Q: The target is a GntR family transcriptional regulator: MVRVPESQRVRDALENAVIDGRYRPGERLDPAQLEEEFGCSRTPIREALQALERSGLVQIRPKRGTYVTELSIPELAERFEVMAELEGMAARLSARRIERESLEELERALRECEKHAAADDADSYYYANASFHGIVYDSCGNEYLRQQAHALKRVLQPYRRLQLRVPDRMRRSLTEHRVIADAIAVGDAETAENAARDHVLVQVKEFSHMVRTWKQVTEPATSSK

The starting minibinder is: MNYDYLDEADKRRAERLFEQMEEVLRRAIEAKERFGRDSPEFQELAEEFRRLFAEWMAVVYDL

Predicted complex (target, then binder):
Amino acid sequence: MVRVPESQRVRDALENAVIDGRYRPGERLDPAQLEEEFGCSRTPIREALQALERSGLVQIRPKRGTYVTELSIPELAERFEVMAELEGMAARLSARRIERESLEELERALRECEKHAAADDADSYYYANASFHGIVYDSCGNEYLRQQAHALKRVLQPYRRLQLRVPDRMRRSLTEHRVIADAIAVGDAETAENAARDHVLVQVKEFSHMVRTWKQVTEPATSSK
Amino acid sequence: MNYDYLDEADKRRAERLFEQMEEVLRRAIEAKERFGRDSPEFQELAEEFRRLFAEWMAVVYDL
């Protein structure tokens, strides 16, 4: 019988809570509350928080405590840009490499997205959506890409839940998933790549300028040069 | 801004939000120059900009 260490159980639960938005970006994580919630001592809690800091999901601030990571606007923009390309490449490779069992899983995940969208169930749709994208990453046949895509997606996932609160966003998301899944099913790598990349990010000059201006206004001026 | 992948309602919503972001940013620059980055005047505008960005992001990005 294999038992999961307490620190790993706590880490997995906290990671899910951060990803699910139960702990919001910028929120302080109270160690005493976590000890009570998980029924364990401070050592497993500290080990779990250190693991989450290494993965970028929390920040440990000396003398201040531990906080759920809150990405700045420039940091989000940079990560969305990279995520778009990872999504596109994963879909392109999946269109070429997906095996029948994985394609059946992808189609089932799409049907779950359809079911939850028809029920107007944003919370269940959120999880079905994550499963859909995970199958695309898992089916691309490039282990390094799979790992990078999952890691970056976890960092961005808390911001996805906020998006599903926008009216009609769930219906638009479903339409975009159908395009990706259909392209993968017929082996149309170019359509899969374009749909998945554009699914994530719009690239515009005006947005990049605004982000740079915001960064300059909010960051302390450097005294050199 | 190229919103061609959005339907017309979302395109108009994104355009309005972006214009609001531009105006709030302009006001934030002025507030920083006049009152400084740590002032309540600047901080309130910076928070409004972050709120508008989150709304705009929700319309234009799909994660």

A: All structures and changes in binding discussed here are computed predictions, unconfirmed by measurement.

Q: Binder F49 rests on target I73, M210 and W214, while binder D62 forms salt bridges with target R160 and R169. Does F49R+D62Q hurt or help binding?

A: Neither, by prediction, so the starting design remains the incumbent. The binder sits differently, with R49 pairing with target D182 and Q62 finding no steady partner. Given that shift, the tie does not show that the old contacts are dispensable.

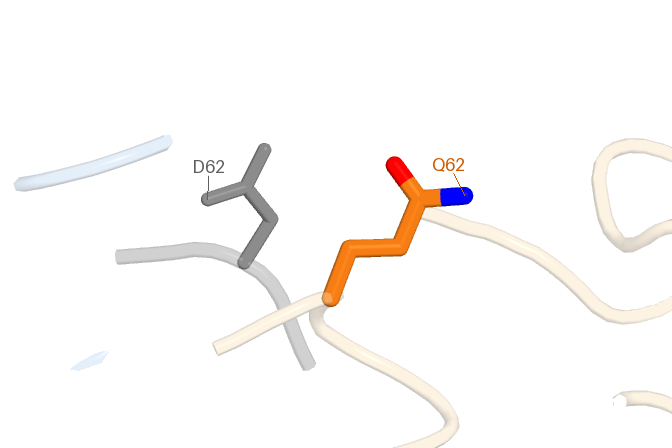
D62Q, with the old binder overlaid on the new pose and no target residue near enough to draw; close-ups show old side chains gray, new ones orange and target residues blue. Each close-up shows one of several predicted models, with close polar atoms joined by dashes; the text counts only contacts that most of the models share.

Q: In the first helix, F18 touches target E206, F207 and M210, and M21 also meets M210. Would F18L+M21Q outcompete the incumbent?

A: No, it is predicted to lose badly, and no reliable binding pose emerges. A smaller side chain and a more polar one probably cover this hydrophobic patch poorly.

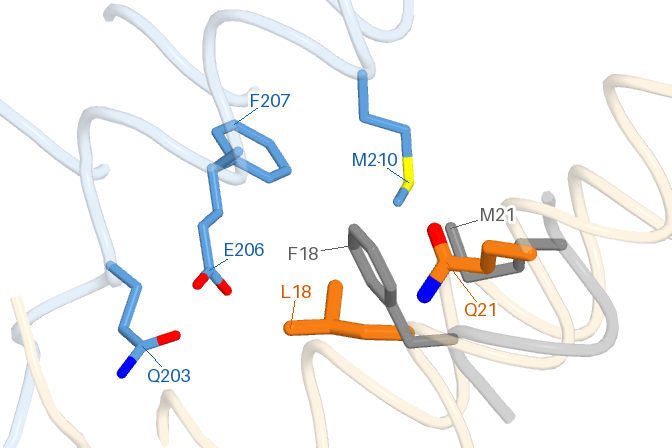
F18L+M21Q beside target Q203, E206, F207 and M210.

Q: K32 hydrogen-bonds to the backbone of target V217, and Y61, in the binder's tail, lies against target F80, V200 and L201. How would you classify the effect of K32R+Y61L?

A: Predicted binding increases, making this the incumbent. R32 bonds to the backbones of both target Q216 and V217. L61 still touches target F80 and V200 and keeps its backbone bonds to Q163 and R169. Arginine offers more hydrogen-bond donors, and leucine may seat the tail better, but either could be responsible.

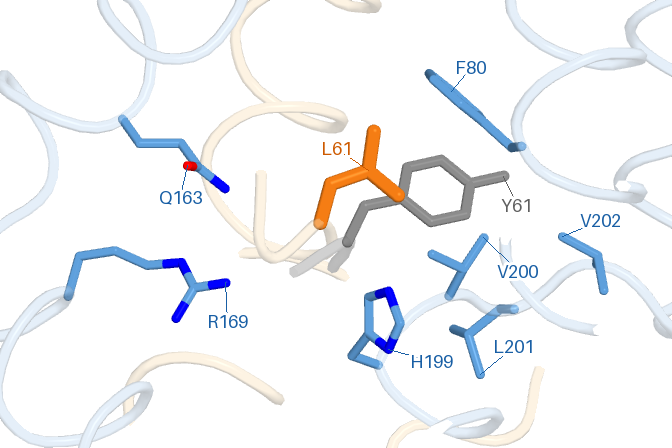
Y61L among target F80, Q163, R169, V200 and L201.

Q: L6 touches target R172, A46 target W214, F53 target I73 and F207, and M57 target L76 and F80. Does L6Q+A46I+F53Y+M57I help or hurt?

A: It hurts predicted binding greatly, leaving no convincing pose. A hydroxyl and two branched side chains may disrupt the second helix's nonpolar face, though no single culprit is isolated.

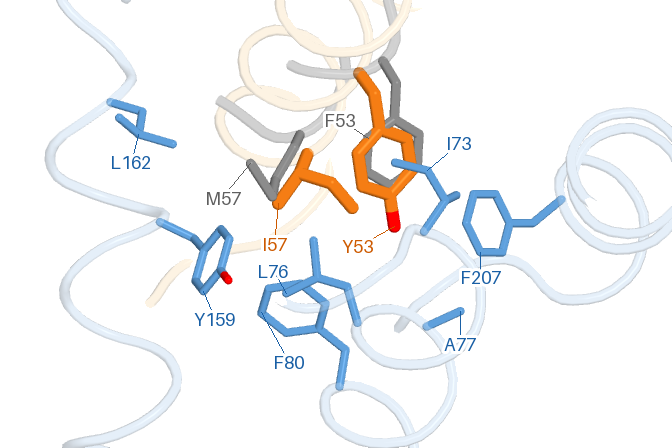
F53Y+M57I near target I73, L76, F80 and F207.

Q: L25 leans on target T213 and W214, and I29 on target V217. Would L25T+I29L beat the incumbent?

A: No, it is expected to fall far behind, and its placement is uncertain. Short, polar threonine probably covers target W214 poorly, and the altered branching at binder position 29 may contribute.

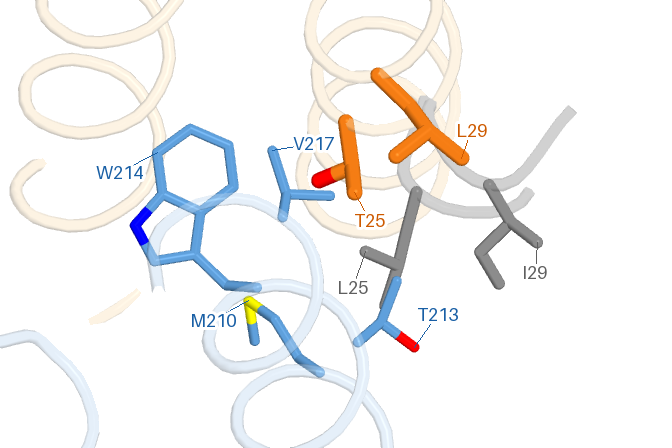
L25T+I29L facing target M210, T213, W214 and V217.

Q: F18, F53 and W56 all touch target F207, and D62 pairs with target R169. Is binding increased, decreased or unchanged by F18H+F53W+W56Y+D62T?

A: Sharply decreased, in the prediction. W53 and Y56 still reach target F207, but H18 keeps only target M210. T62 touches target E176 and D198 and cannot form the salt bridge. Those losses may outweigh the contact W53 adds with target V211.

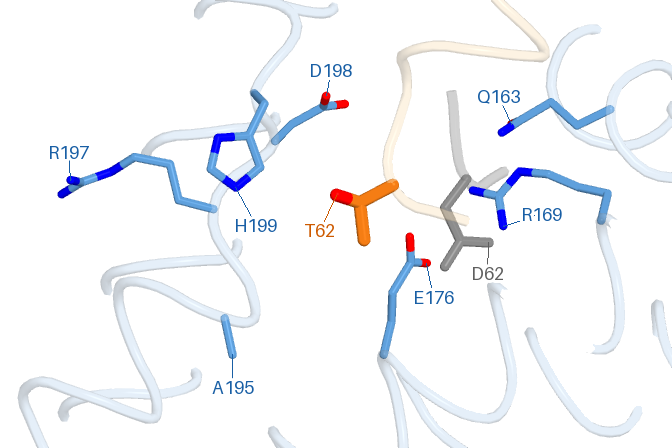
D62T near target Q163, R169, E176 and D198.

Q: A54 touches target L162, while V60 only grazes target R172, H199 and V200. Does A54G+V60L hurt or help?

A: It hurts modelled binding severely, with no dependable pose. Glycine may loosen the second helix, and leucine might crowd the tail.

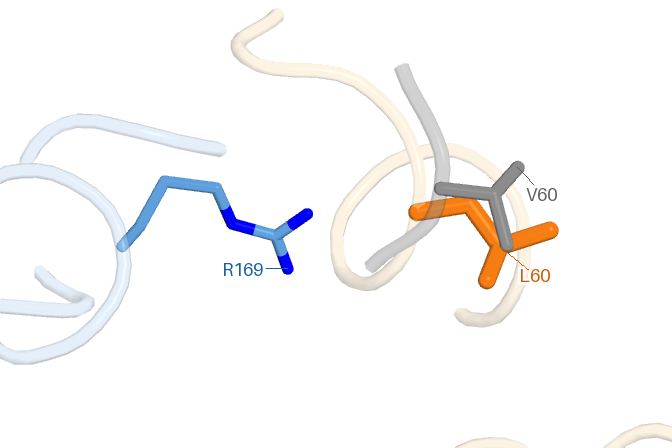
V60L beside target R169.

Q: F18 and E22 share target M210, A28 skims target V217, and A54 meets target L162. Would F18W+E22K+A28S+A54L outcompete the incumbent?

A: Yes, it is predicted to, and it takes over. W18 spans target E206, F207 and M210 as phenylalanine did, K22 stays on M210, and S28 makes little contact. L54 reaches target Y159, and binder R50 gains a salt bridge with target E70. The larger W18 and L54 may bury more surface, although the credit cannot be divided.

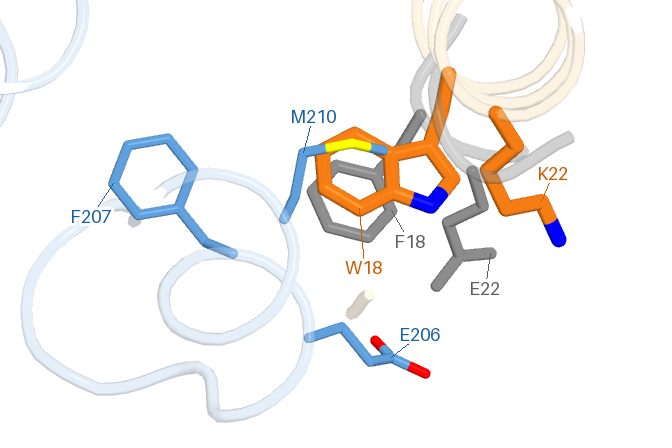
F18W+E22K against target E206, F207 and M210.

Q: F49 contacts target I73, M210 and W214. D62 now makes backbone bonds to target R160, Q163 and D198, with its charge near the acidic E176 and D198. How do you classify F49L+D62T?

A: Predicted binding decreases. T62 removes the repulsion and hydrogen-bonds to target D198, but loses the bond to Q163. L49 no longer reaches target M210, which suggests that phenylalanine fills this site better.

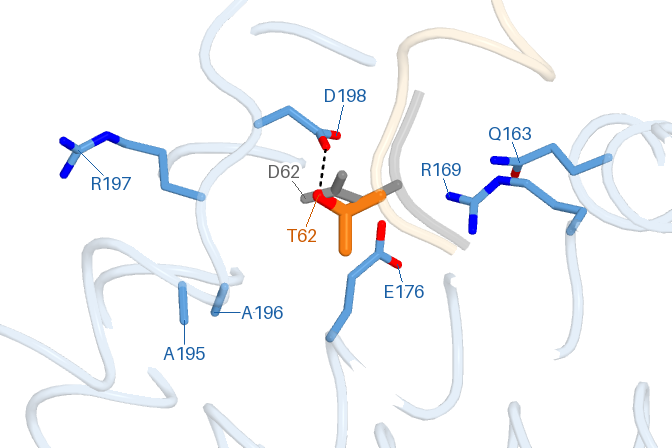
D62T among target Q163, R169, E176 and D198.

Q: F42 covers target V217 and T218, and F49 still sits among target I73, M210 and W214. Does F42E+F49M help or hurt?

A: It hurts substantially in the prediction, and the binder finds no clear placement. Putting a charge against target V217 is probably costly, and flexible methionine may be a poor substitute for a flat ring.

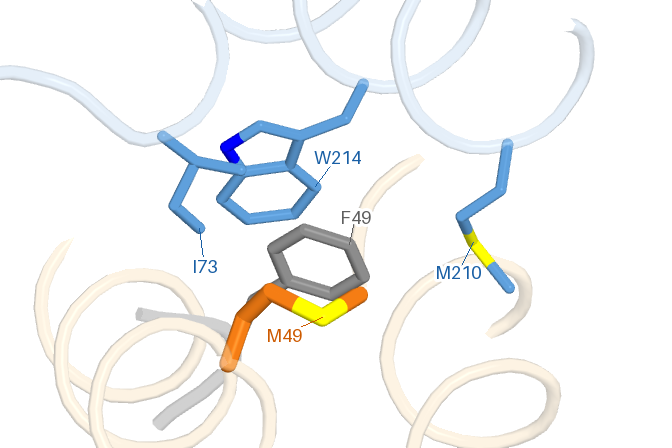
F49M beside target I73, M210 and W214.

Q: R16 has no lasting target contact, and W56 touches target L201 and F207. Would R16A+W56F win against the incumbent?

A: Yes, it is expected to win, and becomes the incumbent. F56 keeps target F207, which binder M1 and M57 now also touch. The smaller ring may let its neighbours settle closer. A16 has no steady contact, though alanine could stabilize the helix.

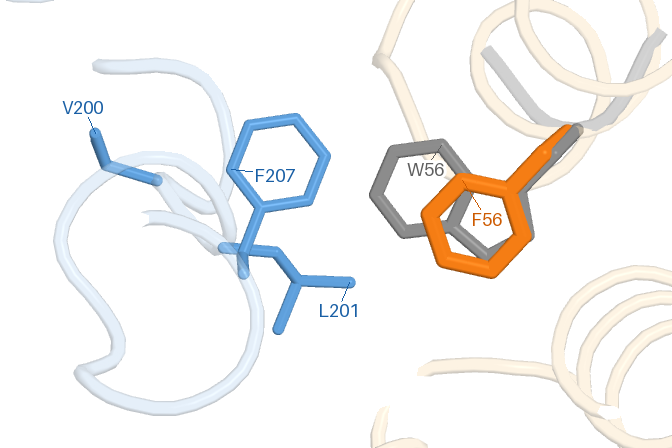
W56F near target V200, L201 and F207.

Q: A16 lacks a partner, K22 touches target M210, and R32 bonds to the backbones of target V217 and E219. L61 touches target F80 and D198, with backbone bonds to Q163, R169 and R172. How does A16E+K22Q+R32M+L61F change binding?

A: Computed binding decreases. Contacts at binder positions 16 and 22 are unchanged, but M32 loses its hydrogen bonds, and F61 keeps only target F80 and Q163. Methionine's side chain has no donor, and the bulkier ring may displace the tail.

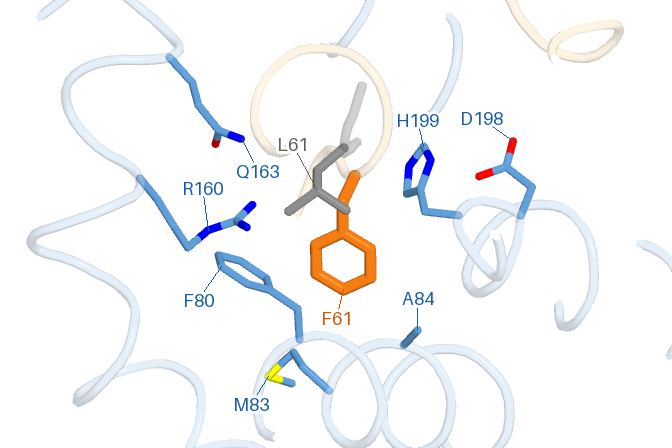
L61F among target F80, R160, Q163, D198 and H199.

Q: With F56 on target F207 and L61 on target F80 and D198, does F56L+L61V hurt or help?

A: It hurts, by prediction. L56 leaves target F207 and merely brushes L201, while V61 leaves target F80 and touches H199. Both seem too small to reach their aromatic partners.

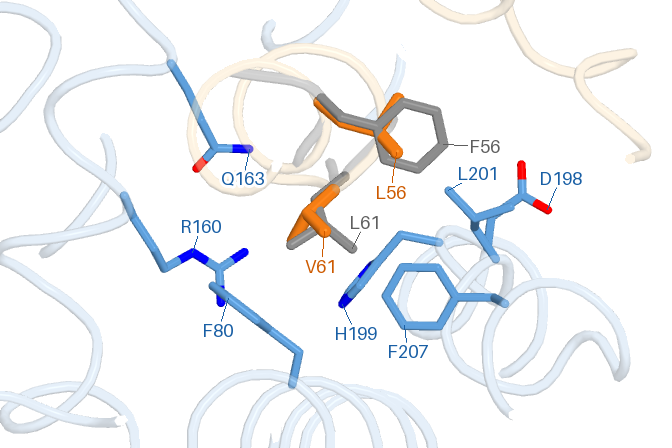
F56L+L61V near target F80, H199, L201 and F207.

Q: M21 meets target M210, L45 grazes target W214, F53 contacts target I73, L76 and F207, and L63 touches target Y125, Q163 and S173. Would M21G+L45Q+F53R+L63F outcompete the incumbent?

A: No, it is predicted to lose heavily, without a trustworthy pose. Arginine in a hydrophobic cluster and glycine within a helix are both plausible causes.

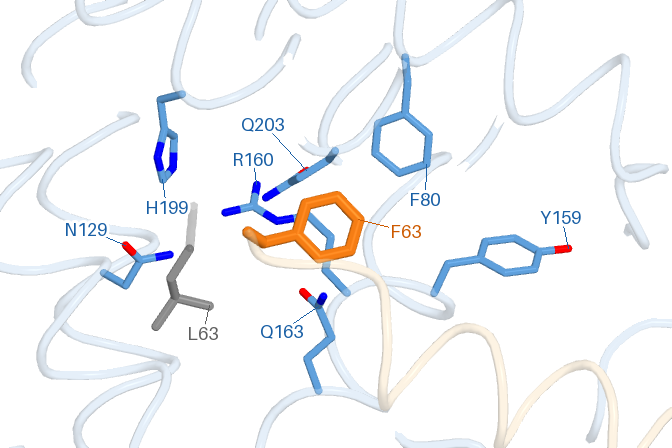
L63F among target F80, N129, Y159, R160 and Q163.

Q: S28 now touches target W214, R32 bonds to target V217 and E219, F56 meets target F207, and L61 meets target F80 and D198. How would you classify S28A+R32K+F56W+L61Y?

A: Predicted binding decreases greatly with these returns to the starting residues. A28 loses target W214, and K32 loses the hydrogen bonds. W56 and Y61 keep their packing partners, but binder M57 slips off target F207, perhaps because the larger rings crowd the site.

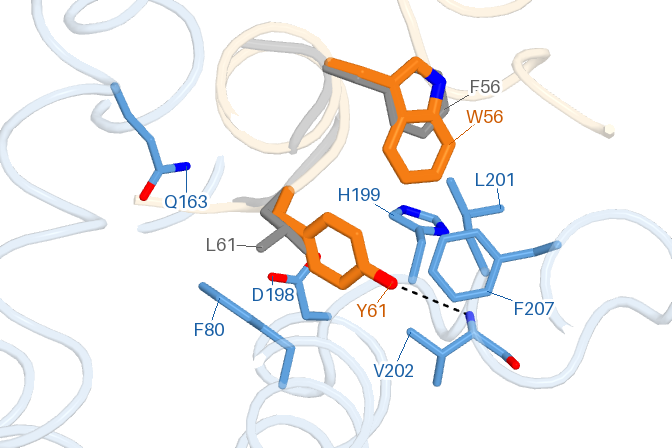
F56W+L61Y near target F80, D198, L201 and F207.

Q: Which design comes out best overall?

A: The one carrying R16A+F18W+E22K+A28S+K32R+A54L+W56F+Y61L, which has a confidently modelled interface and is predicted to bind far better than the start: MNYDYLDEADKRRAEALWEQMKEVLRRSIEARERFGRDSPEFQELAEEFRRLFLEFMAVVLDL

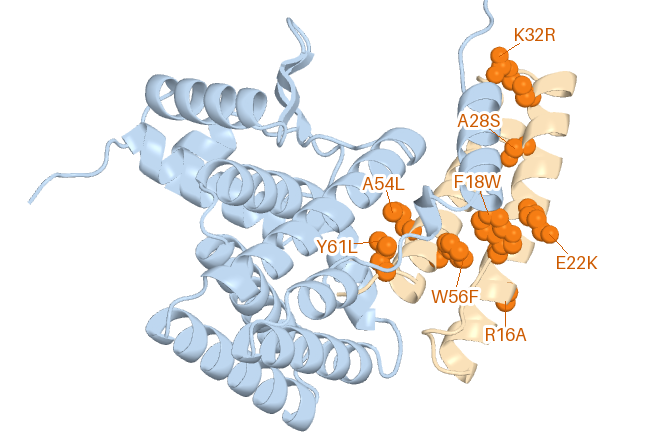
The final complex, with the target pale blue, the binder pale orange and side chains that differ from the start as orange spheres.

Q: What does this target want from a binder?

A: The predictions favor a broad hydrophobic face. Binder W18, F53, F56 and M57 surround target F207, while binder M21, L25, I29, F42 and F49 cover the target's M210, W214 and V217. At the edges, they favor binder R32 donating hydrogen bonds to the target backbone, and binder R50 pairs with target E70. In the tail, binder L61 appears large enough to reach target F80 yet compact enough to preserve backbone bonds to Q163, R169 and R172.

Because every variant combines mutations, each individual preference is an inference. Taken together, the predictions favor keeping charged or polar substitutions out of the hydrophobic face, avoiding glycine in the helices, and not trading the rings at binder positions 18, 49 and 56 for leucine.